# Refining a minibinder against the molybdopterin synthase catalytic subunit

The target was a bacterial molybdopterin synthase catalytic subunit.

Target sequence: MKLSLDKLIEKIKMHPEIGMIACHLGIVRGYSKSGEPIKYLKVKYNRRALIEIVNDLKRKPGIKEILVEIAEGERQIGEWIMVVLVAGDTREHTFLVLQQLVDLIKKKVTEKEEY

Starting binder sequence: GVSVKSFEVDGKFFLRLEVDGKSREVEIDMVKDEKVFKSVKKLVKEVATKFLKRIGSSDVNVVVYIDDDDDDNEVDVTIVFYNDKGEPLPFKSQ

Backbone model:
């Protein structure tokens, strides 16, 4: 398990006025939406695209911190693929950016190949 | 601390998150794979434990959302921490 939550939490503690922390986890499922079984995923991601998206969303109203970790390579069923953390001043601001960020990561940042 | 327990009622699966004597329940009716279910439990406990060690108020809400309907081969789990009145989270001193 390579997730370093302690580093993420340390960065958040440096910001006063955080009203919500939202942590999103993407975890490998054993089946596609169509019900076909898979054995594992291979994951890649576009680092430049991720950096640009995160920097843009950090400037949205009320956002105090955004941290993203994406696991590359072969990921087994039940393993995490991504961890997205958004800390904001209000629930509304935080949820909005979290939803936008996760959607953009899935559409523009990660590439997943089933096996 | 934090404990995460699971139980089944009427064919639906739930996680119970217990934090300093307060509990929250989350329905997990779409997570049938034992490996995935065990991993969700472990990760929810790990995340909640680490954040709640830093947040020193019993007024902090912890809510878990689970979405297993995506067509992207992921179970999506979202864990949120907030105060009811919109007040800042009470981080413990260094």

Every structure and every effect on binding described here was computed, not measured in an experiment.

## Strand 5, its flanking loops and helix 1

Step 1 applied S39N/Y82F/L89F to the starting binder, the initial reference (the best design so far). S39 touched target G78, Y82 lay against target M20 and R91, and L89 ran along target I18 to I21. Predicted binding strength seemed about level with the reference, so the substitutions were dropped. All three positions kept their partners, and F89 added packing against target I18. The Y82 hydroxyl appeared dispensable.

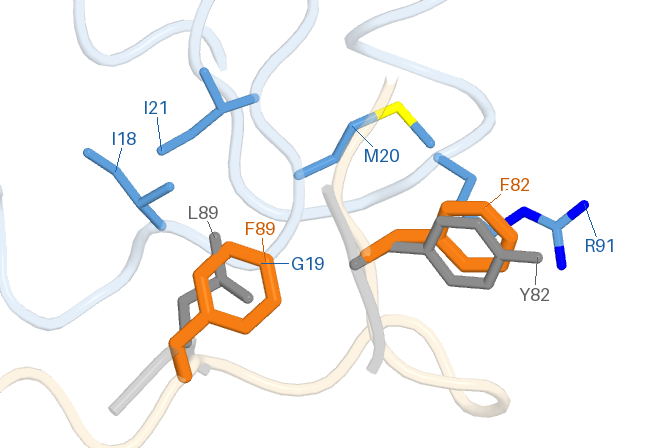
L89F and Y82F near target I18 to I21 and R91, with old side chains gray, new ones orange and target residues blue. In every panel, a dashed line is a polar contact in that particular model; the discussion ignores those that don't recur across predictions.

Step 2 tried D69Q/D72V/V75W. D69 grazed target R29, D72 formed salt bridges with target K106 and K112, and V75 paired with the target I27 backbone beside R29. When modeled, the complex was essentially unaffected. V72 traded the salt bridges for a backbone hydrogen bond to target R29, suggesting they were expendable, while W75 found no new partner.

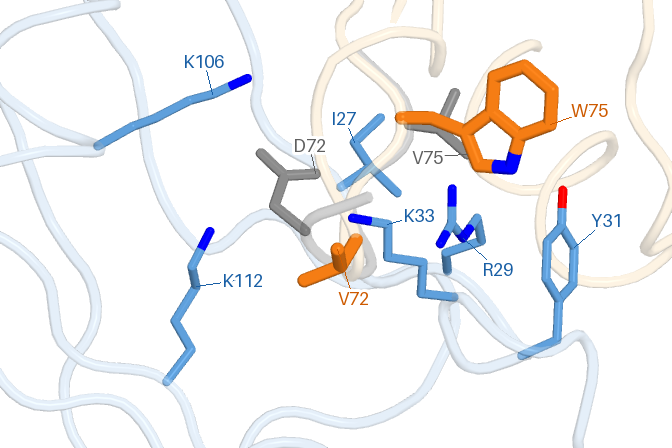
V75W and D72V near target I27, R29, K106 and K112.

Step 3 introduced F51R/D69M/D84N. F51, on helix 1, sat among target I9, I12, I21 and L85, while the two aspartates had little or no contact. The variant was predicted to engage the target far less strongly than the reference. It could not be placed reliably, so its contacts were unknown, but putting a charge into that hydrophobic patch was the likely cause.

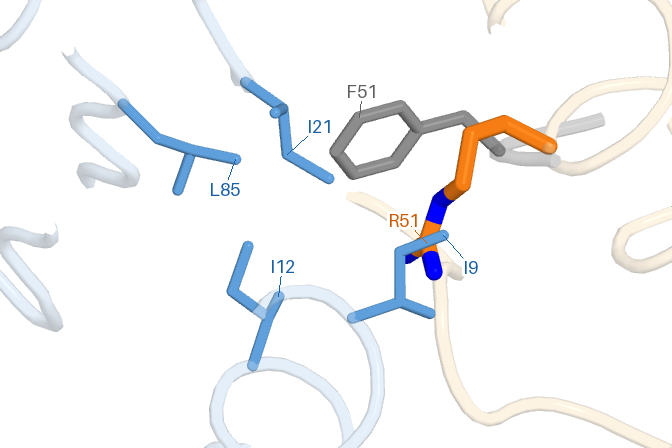
F51R overlaid on the reference pose, among target I9, I12, I21 and L85.

Step 4 made D69E/E74W/Y82F. Alongside two positions already tried, this changed E74, which touched target I81 and formed a salt bridge with target K112. The variant was expected to roughly keep the affinity of the reference. W74 spread across target G26, I27, I81, M82, K106 and K112, so broader packing may have offset the lost charge pair.

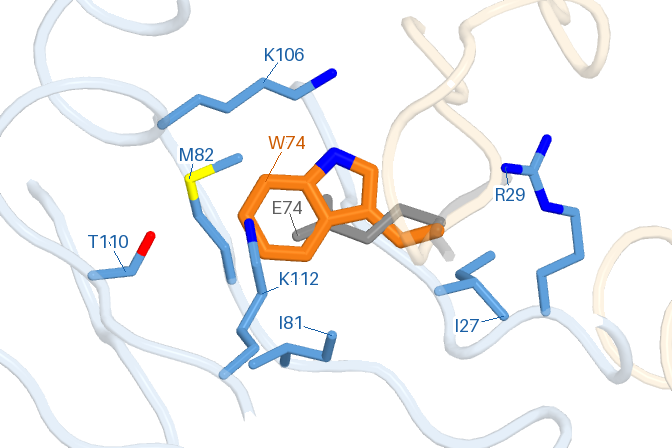
E74W among target I27, I81, M82, K106 and K112.

Step 5 tested D72W/N73F/F91L. D72 held target K106 and K112, N73 hydrogen-bonded to target R29 and E114, and F91 rested on target I18 and I21. According to the prediction, the variant bound much like the reference. W72 lay against target K106 and K107, F73 against target S32, L41 and E114, and L91 against target M14 and I18. Packing apparently replaced polar bonds without net gain.

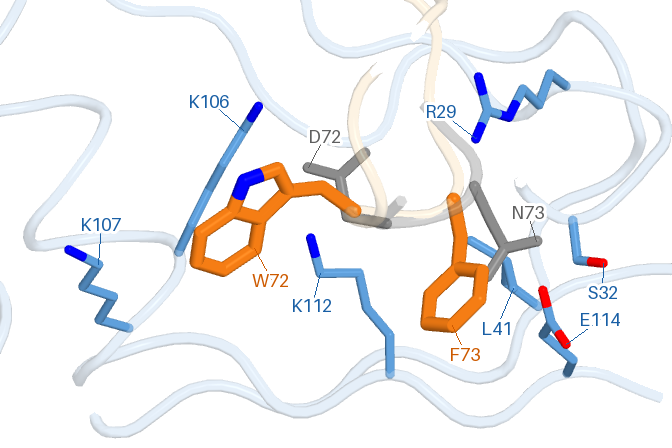
N73F and D72W near target S32, L41, K106, K107 and E114.

Step 6 combined R54W/D76Q/V80M. R54 brushed target I9, D76 bonded to target H24 and K106, and V80 touched target M20, A22 and F95. Computed binding strength seemed close to that of the reference. W54 covered target I9, I12, M14 and I21, Q76 turned a salt bridge into a hydrogen bond, and M80 kept the same partners. Gains and losses may have canceled.

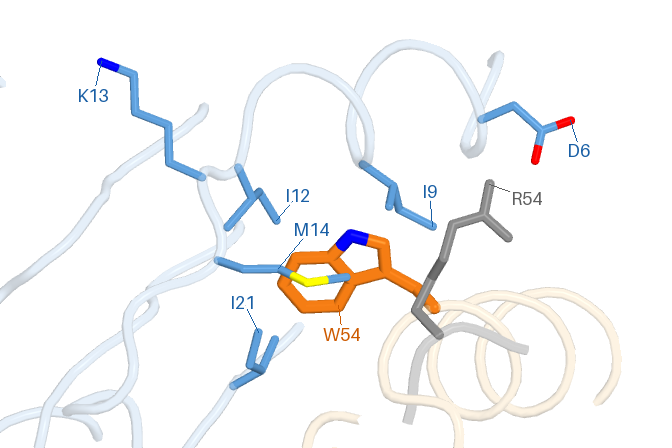
R54W beside target I9, I12, M14 and I21.

Step 7 altered strand 5 with E74G/V75F/F81W. E74 contacted target I81 and K112, while V75 and F81 paired with the target backbone at I27 and I21. In the model, the complex was destabilized. Both pairings survived, but G74 made almost no contact and F75 no longer leaned on target R29. Glycine, which is flexible and forms strands poorly, was a plausible cause, though the larger rings could have contributed.

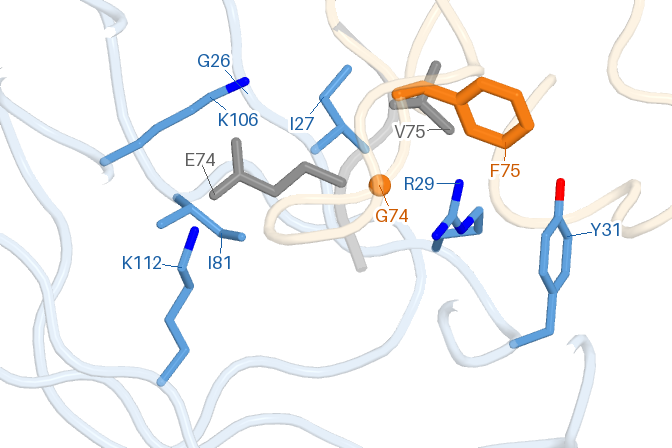
V75F and E74G near target I27, R29, I81 and K112.

Step 8 tried D69L/E74V/P88M. E74 again gave up its bridge to target K112; D69 had only skimmed target R29, and P88 target I18 and G19. The modeled variant engaged the target about as strongly as the reference. V74 touched target G26 and K112, and M88 reached target P16 and E17. Position 74 seemed not to require a charge.

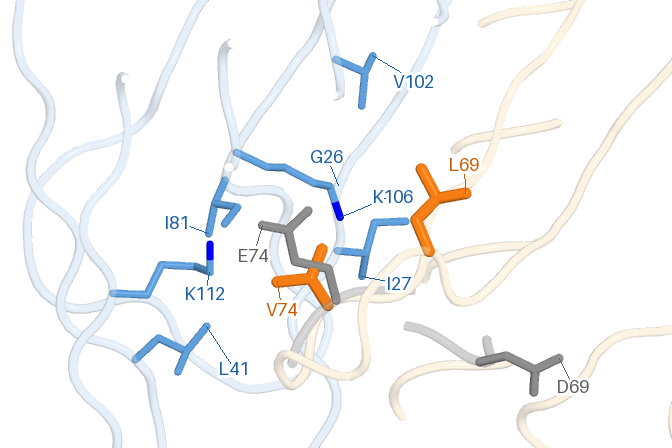
E74V and D69L near target G26, V102, K106 and K112.

## The helix face and the paired strand

Step 9 introduced K50W/N73M/V77H. K50 formed a salt bridge with target D6, N73 hydrogen-bonded to target E114, and V77 paired with the target L25 backbone. The variant was predicted to lose a great deal of affinity. The first two bonds vanished, and helix 1 lost packing against target C23, I27 and G78. Since N73F had been tolerated, suspicion fell on bulky W50 or on polar H77, which added a bond to the target L25 backbone but may have disturbed the helix.

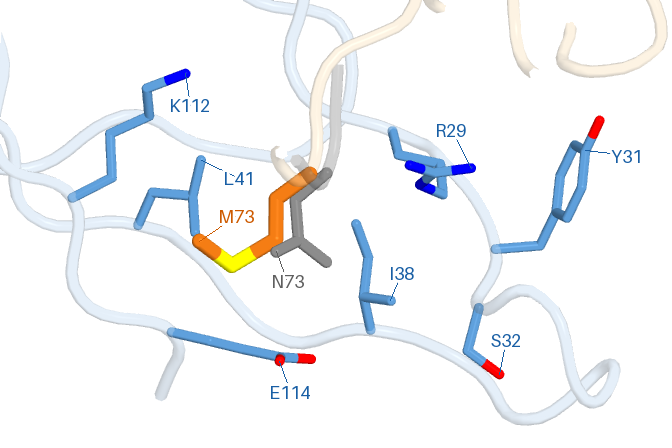
N73M near target R29, L41 and E114.

Step 10 made E25V/V47I/L89F. E25 had no lasting contact, V47 touched target L5 and C23, and L89 lay along target I18 to I21. The prediction had the variant binding much as the reference did. I47 reached target L25 and F89 again covered target I18, suggesting that extra hydrophobic bulk here brought little.

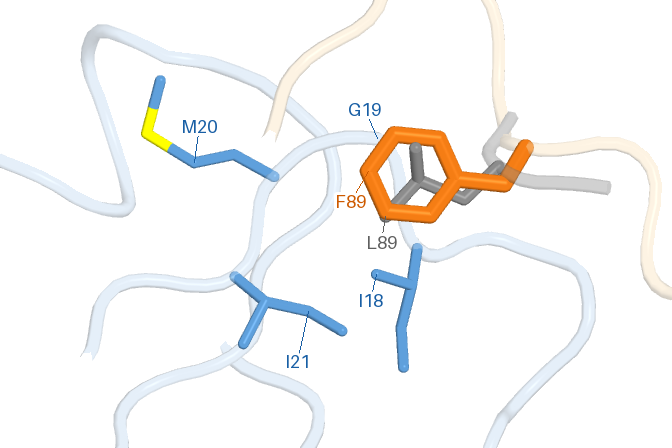
L89F beside target I18, G19, M20 and I21.

Step 11 tested K38E/G56A/D70P. Of these, only D70 held the target, through a backbone hydrogen bond to R29 and a salt bridge with K106. Predicted binding strength stayed near that of the reference. P70 lost both bonds, but binder D69 picked up a backbone bond to target R29, so the loop seemed able to redistribute its contacts.

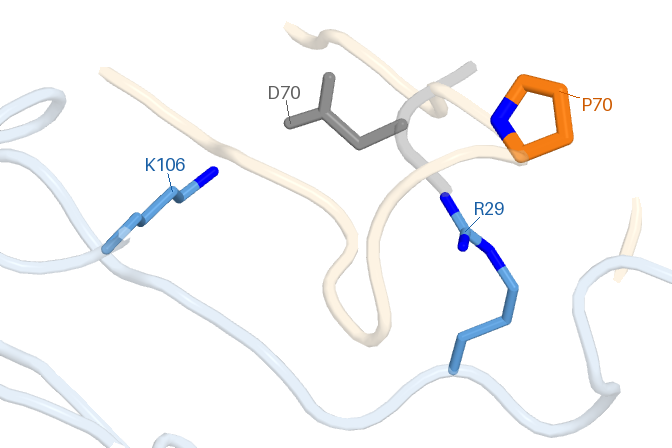
D70P near target R29 and K106.

Step 12 combined D33L/E74D/F81Q. D33 grazed target G30 and I77, E74 contacted target I81 and K112, and F81 rested on target I21. When modeled, the complex was greatly destabilized. D74 bridged to target K106 and K112 but left target I81, Q81 kept only its backbone pairing, and binder F51 lost target I12. Polar glutamine may have unsettled the hydrophobic patch, although no substitution was isolated.

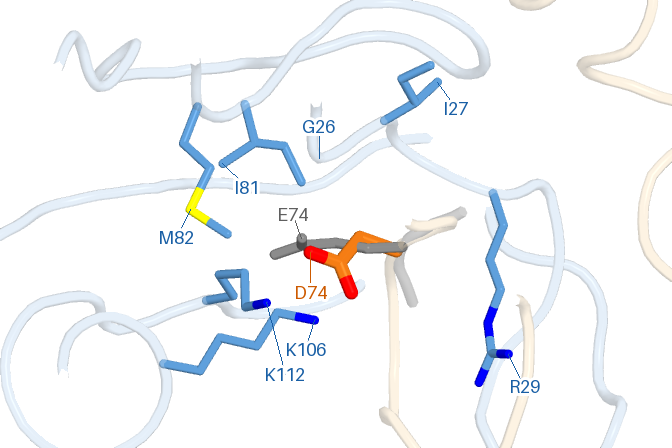
E74D near target G26, I27, I81, K106 and K112.

Step 13 tried V47I/I79V/Y82F. V47 touched target L5 and C23, I79 paired with the target C23 backbone, and Y82 met target M20 and R91. The variant was computed to engage the target about as strongly as the reference. These contacts persisted and I47 again reached target L25. Such conservative exchanges probably left the fit intact.

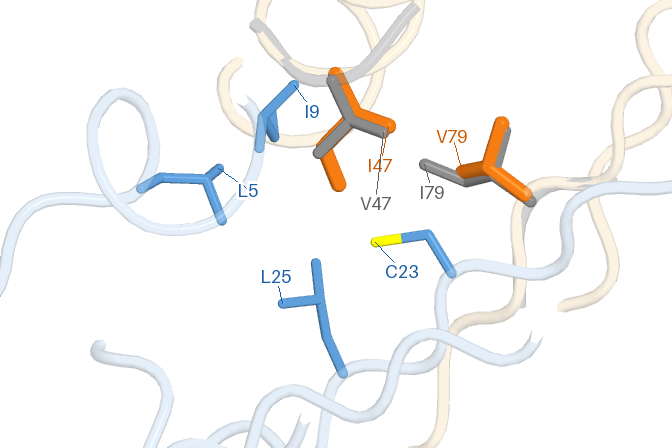
V47I and I79V near target L5, C23 and L25.

## The surfaces around target F95 and I9

Step 14 introduced D70P/V80A/G86N. D70 bonded to target R29 and K106, V80 touched target M20, A22 and F95, and G86 had no stable partner. The variant was predicted to gain affinity and became the reference, carrying all three substitutions forward. P70 again lost its bonds and A80 kept its partners, while N86 met target T90 and hydrogen-bonded to the target R91 backbone. That new anchor was a plausible explanation, but the smaller A80 could also have helped.

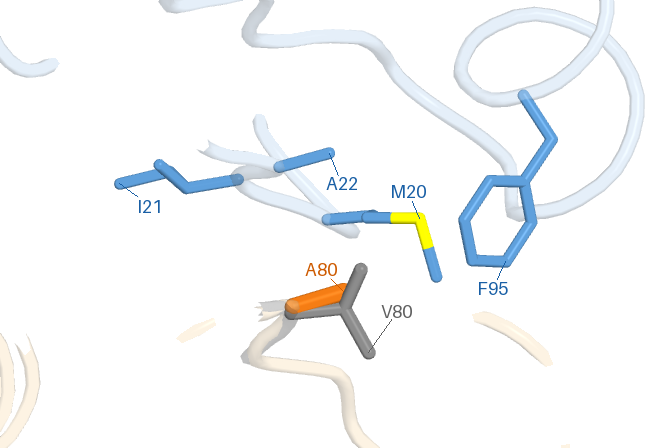
V80A beside target M20, A22 and F95.

Step 15 made E46A/F51R/E74M. E46 touched target L5 near the like-charged D6, F51 filled the patch around target I9, and E74 bridged to target K112. According to the prediction, the variant bound far worse than the reference. A46 made little contact, M74 packed broadly, and R51 left the patch for target M14. Both variants containing F51R had now fared very badly, implicating a charge that this nonpolar surface could not accommodate.

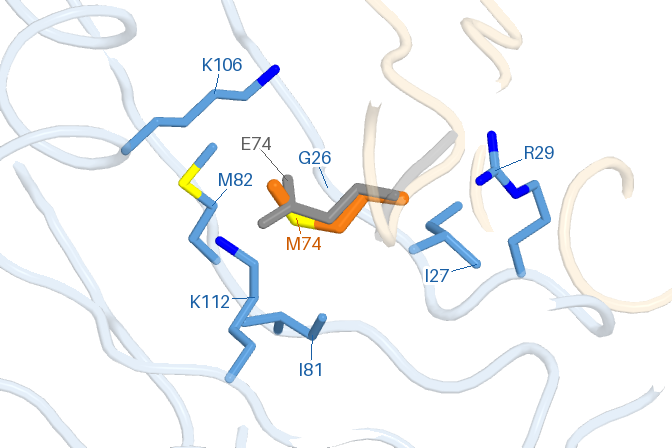
E74M among target G26, I27, I81, M82 and K106.

Step 16 tested I28Q/M30A/F51I. I28 had no lasting contact, M30 brushed target Y31, and F51 touched target I9, I12, I21 and L85. Predicted binding strength was higher than for the reference, and all three substitutions were kept in a new reference. I51 settled against target I9, I21 and C23, and binder R54 packed against target I12. Isoleucine may have fitted the patch better, though Q28 and A30, both off the interface, could have acted indirectly.

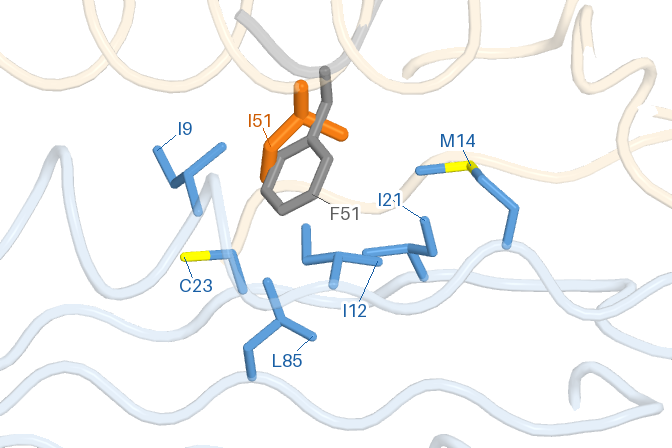
F51I among target I9, I12, I21, C23 and L85.

Step 17 combined K50S/I51M/Y65K. K50 bridged to target D6, I51 occupied the hydrophobic patch, and Y65 lay against target F95. The modeled complex was largely unaffected, and the reference stood. S50 hydrogen-bonded to target D6, M51 touched target I9, I12 and I21, and K65 lost contact. Position 51 apparently accepted several hydrophobic shapes.

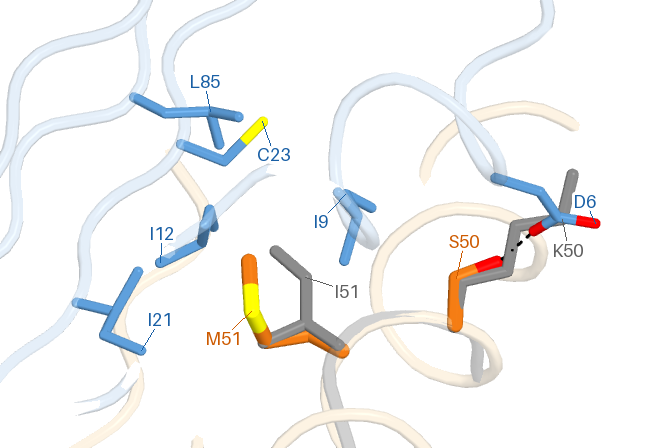
I51M and K50S near target D6, I9, I12 and I21.

## The acidic loop and the strand beside target I21

Step 18 tried P70Y/D71K/D72Y. P70 grazed target R29 and K33, D71 made a backbone bond to target K33, and D72 bonded to target R29 and K106. The variant was predicted to engage the target about as strongly as the reference. Y70 lay on target R29 and Y72 on target K106, while K71 lost contact. Binder D69 took over the salt bridge with target K106, probably cushioning the change.

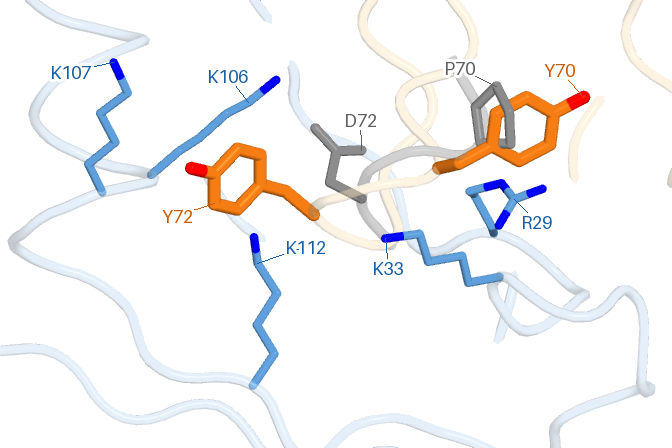
D72Y and P70Y near target R29, K33, K106 and K112.

Step 19 introduced K35L/D71I/F81T. K35 skimmed target I77, D71 bonded to target K33, and F81 both packed against and paired with target I21. The variant was expected to roughly keep the affinity of the reference. L35 and I71 made little or no contact, while T81 kept the pairing and added a hydrogen bond to the target I21 backbone. Losing the ring was therefore unlikely to explain step 12 alone; branched, strand-favoring threonine may have suited the site better than glutamine.

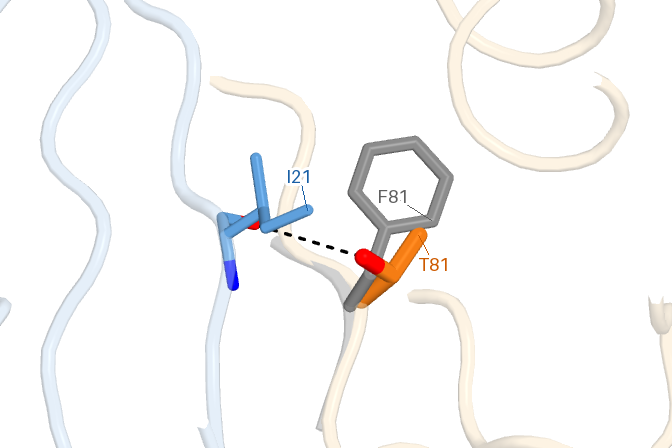
F81T beside target I21.

## The whole interface

The best design came from step 16 and carried I28Q/M30A/F51I/D70P/V80A/G86N. It was predicted to bind far better than the starting binder, with a confidently modeled interface.

Final binder sequence: GVSVKSFEVDGKFFLRLEVDGKSREVEQDAVKDEKVFKSVKKLVKEVATKILKRIGSSDVNVVVYIDDDPDDNEVDVTIAFYNDKNEPLPFKSQ

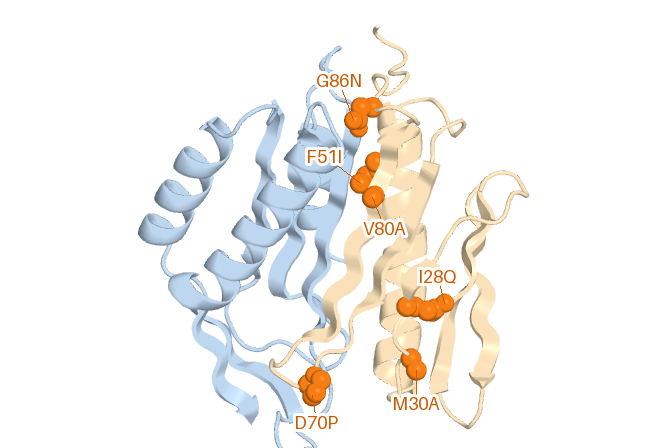
The final complex, with the target pale blue, the binder pale orange and side chains that differ from the start as orange spheres.

The predictions favored a binder whose strand paired, through positions 75, 77, 79 and 81, with the target backbone at I27, L25, C23 and I21. Beside it, helix positions 43, 47 and 51 supplied hydrophobic side chains. Isoleucine occupied position 51 in the best design, and methionine and phenylalanine were also accommodated. A small residue at 80 and an asparagine at 86, reaching target T90 and R91, were favored in combination with P70.

The binder's acidic stretch from 68 to 76 complemented target R29, K106 and K112, although its individual salt bridges seemed replaceable, and extra aromatic bulk brought no clear gain. The predictions argued most consistently against arginine at binder position 51. More tentatively, because each came with other substitutions, they disfavored glycine or aspartate at 74, tryptophan at 50, histidine at 77, and glutamine or tryptophan at 81.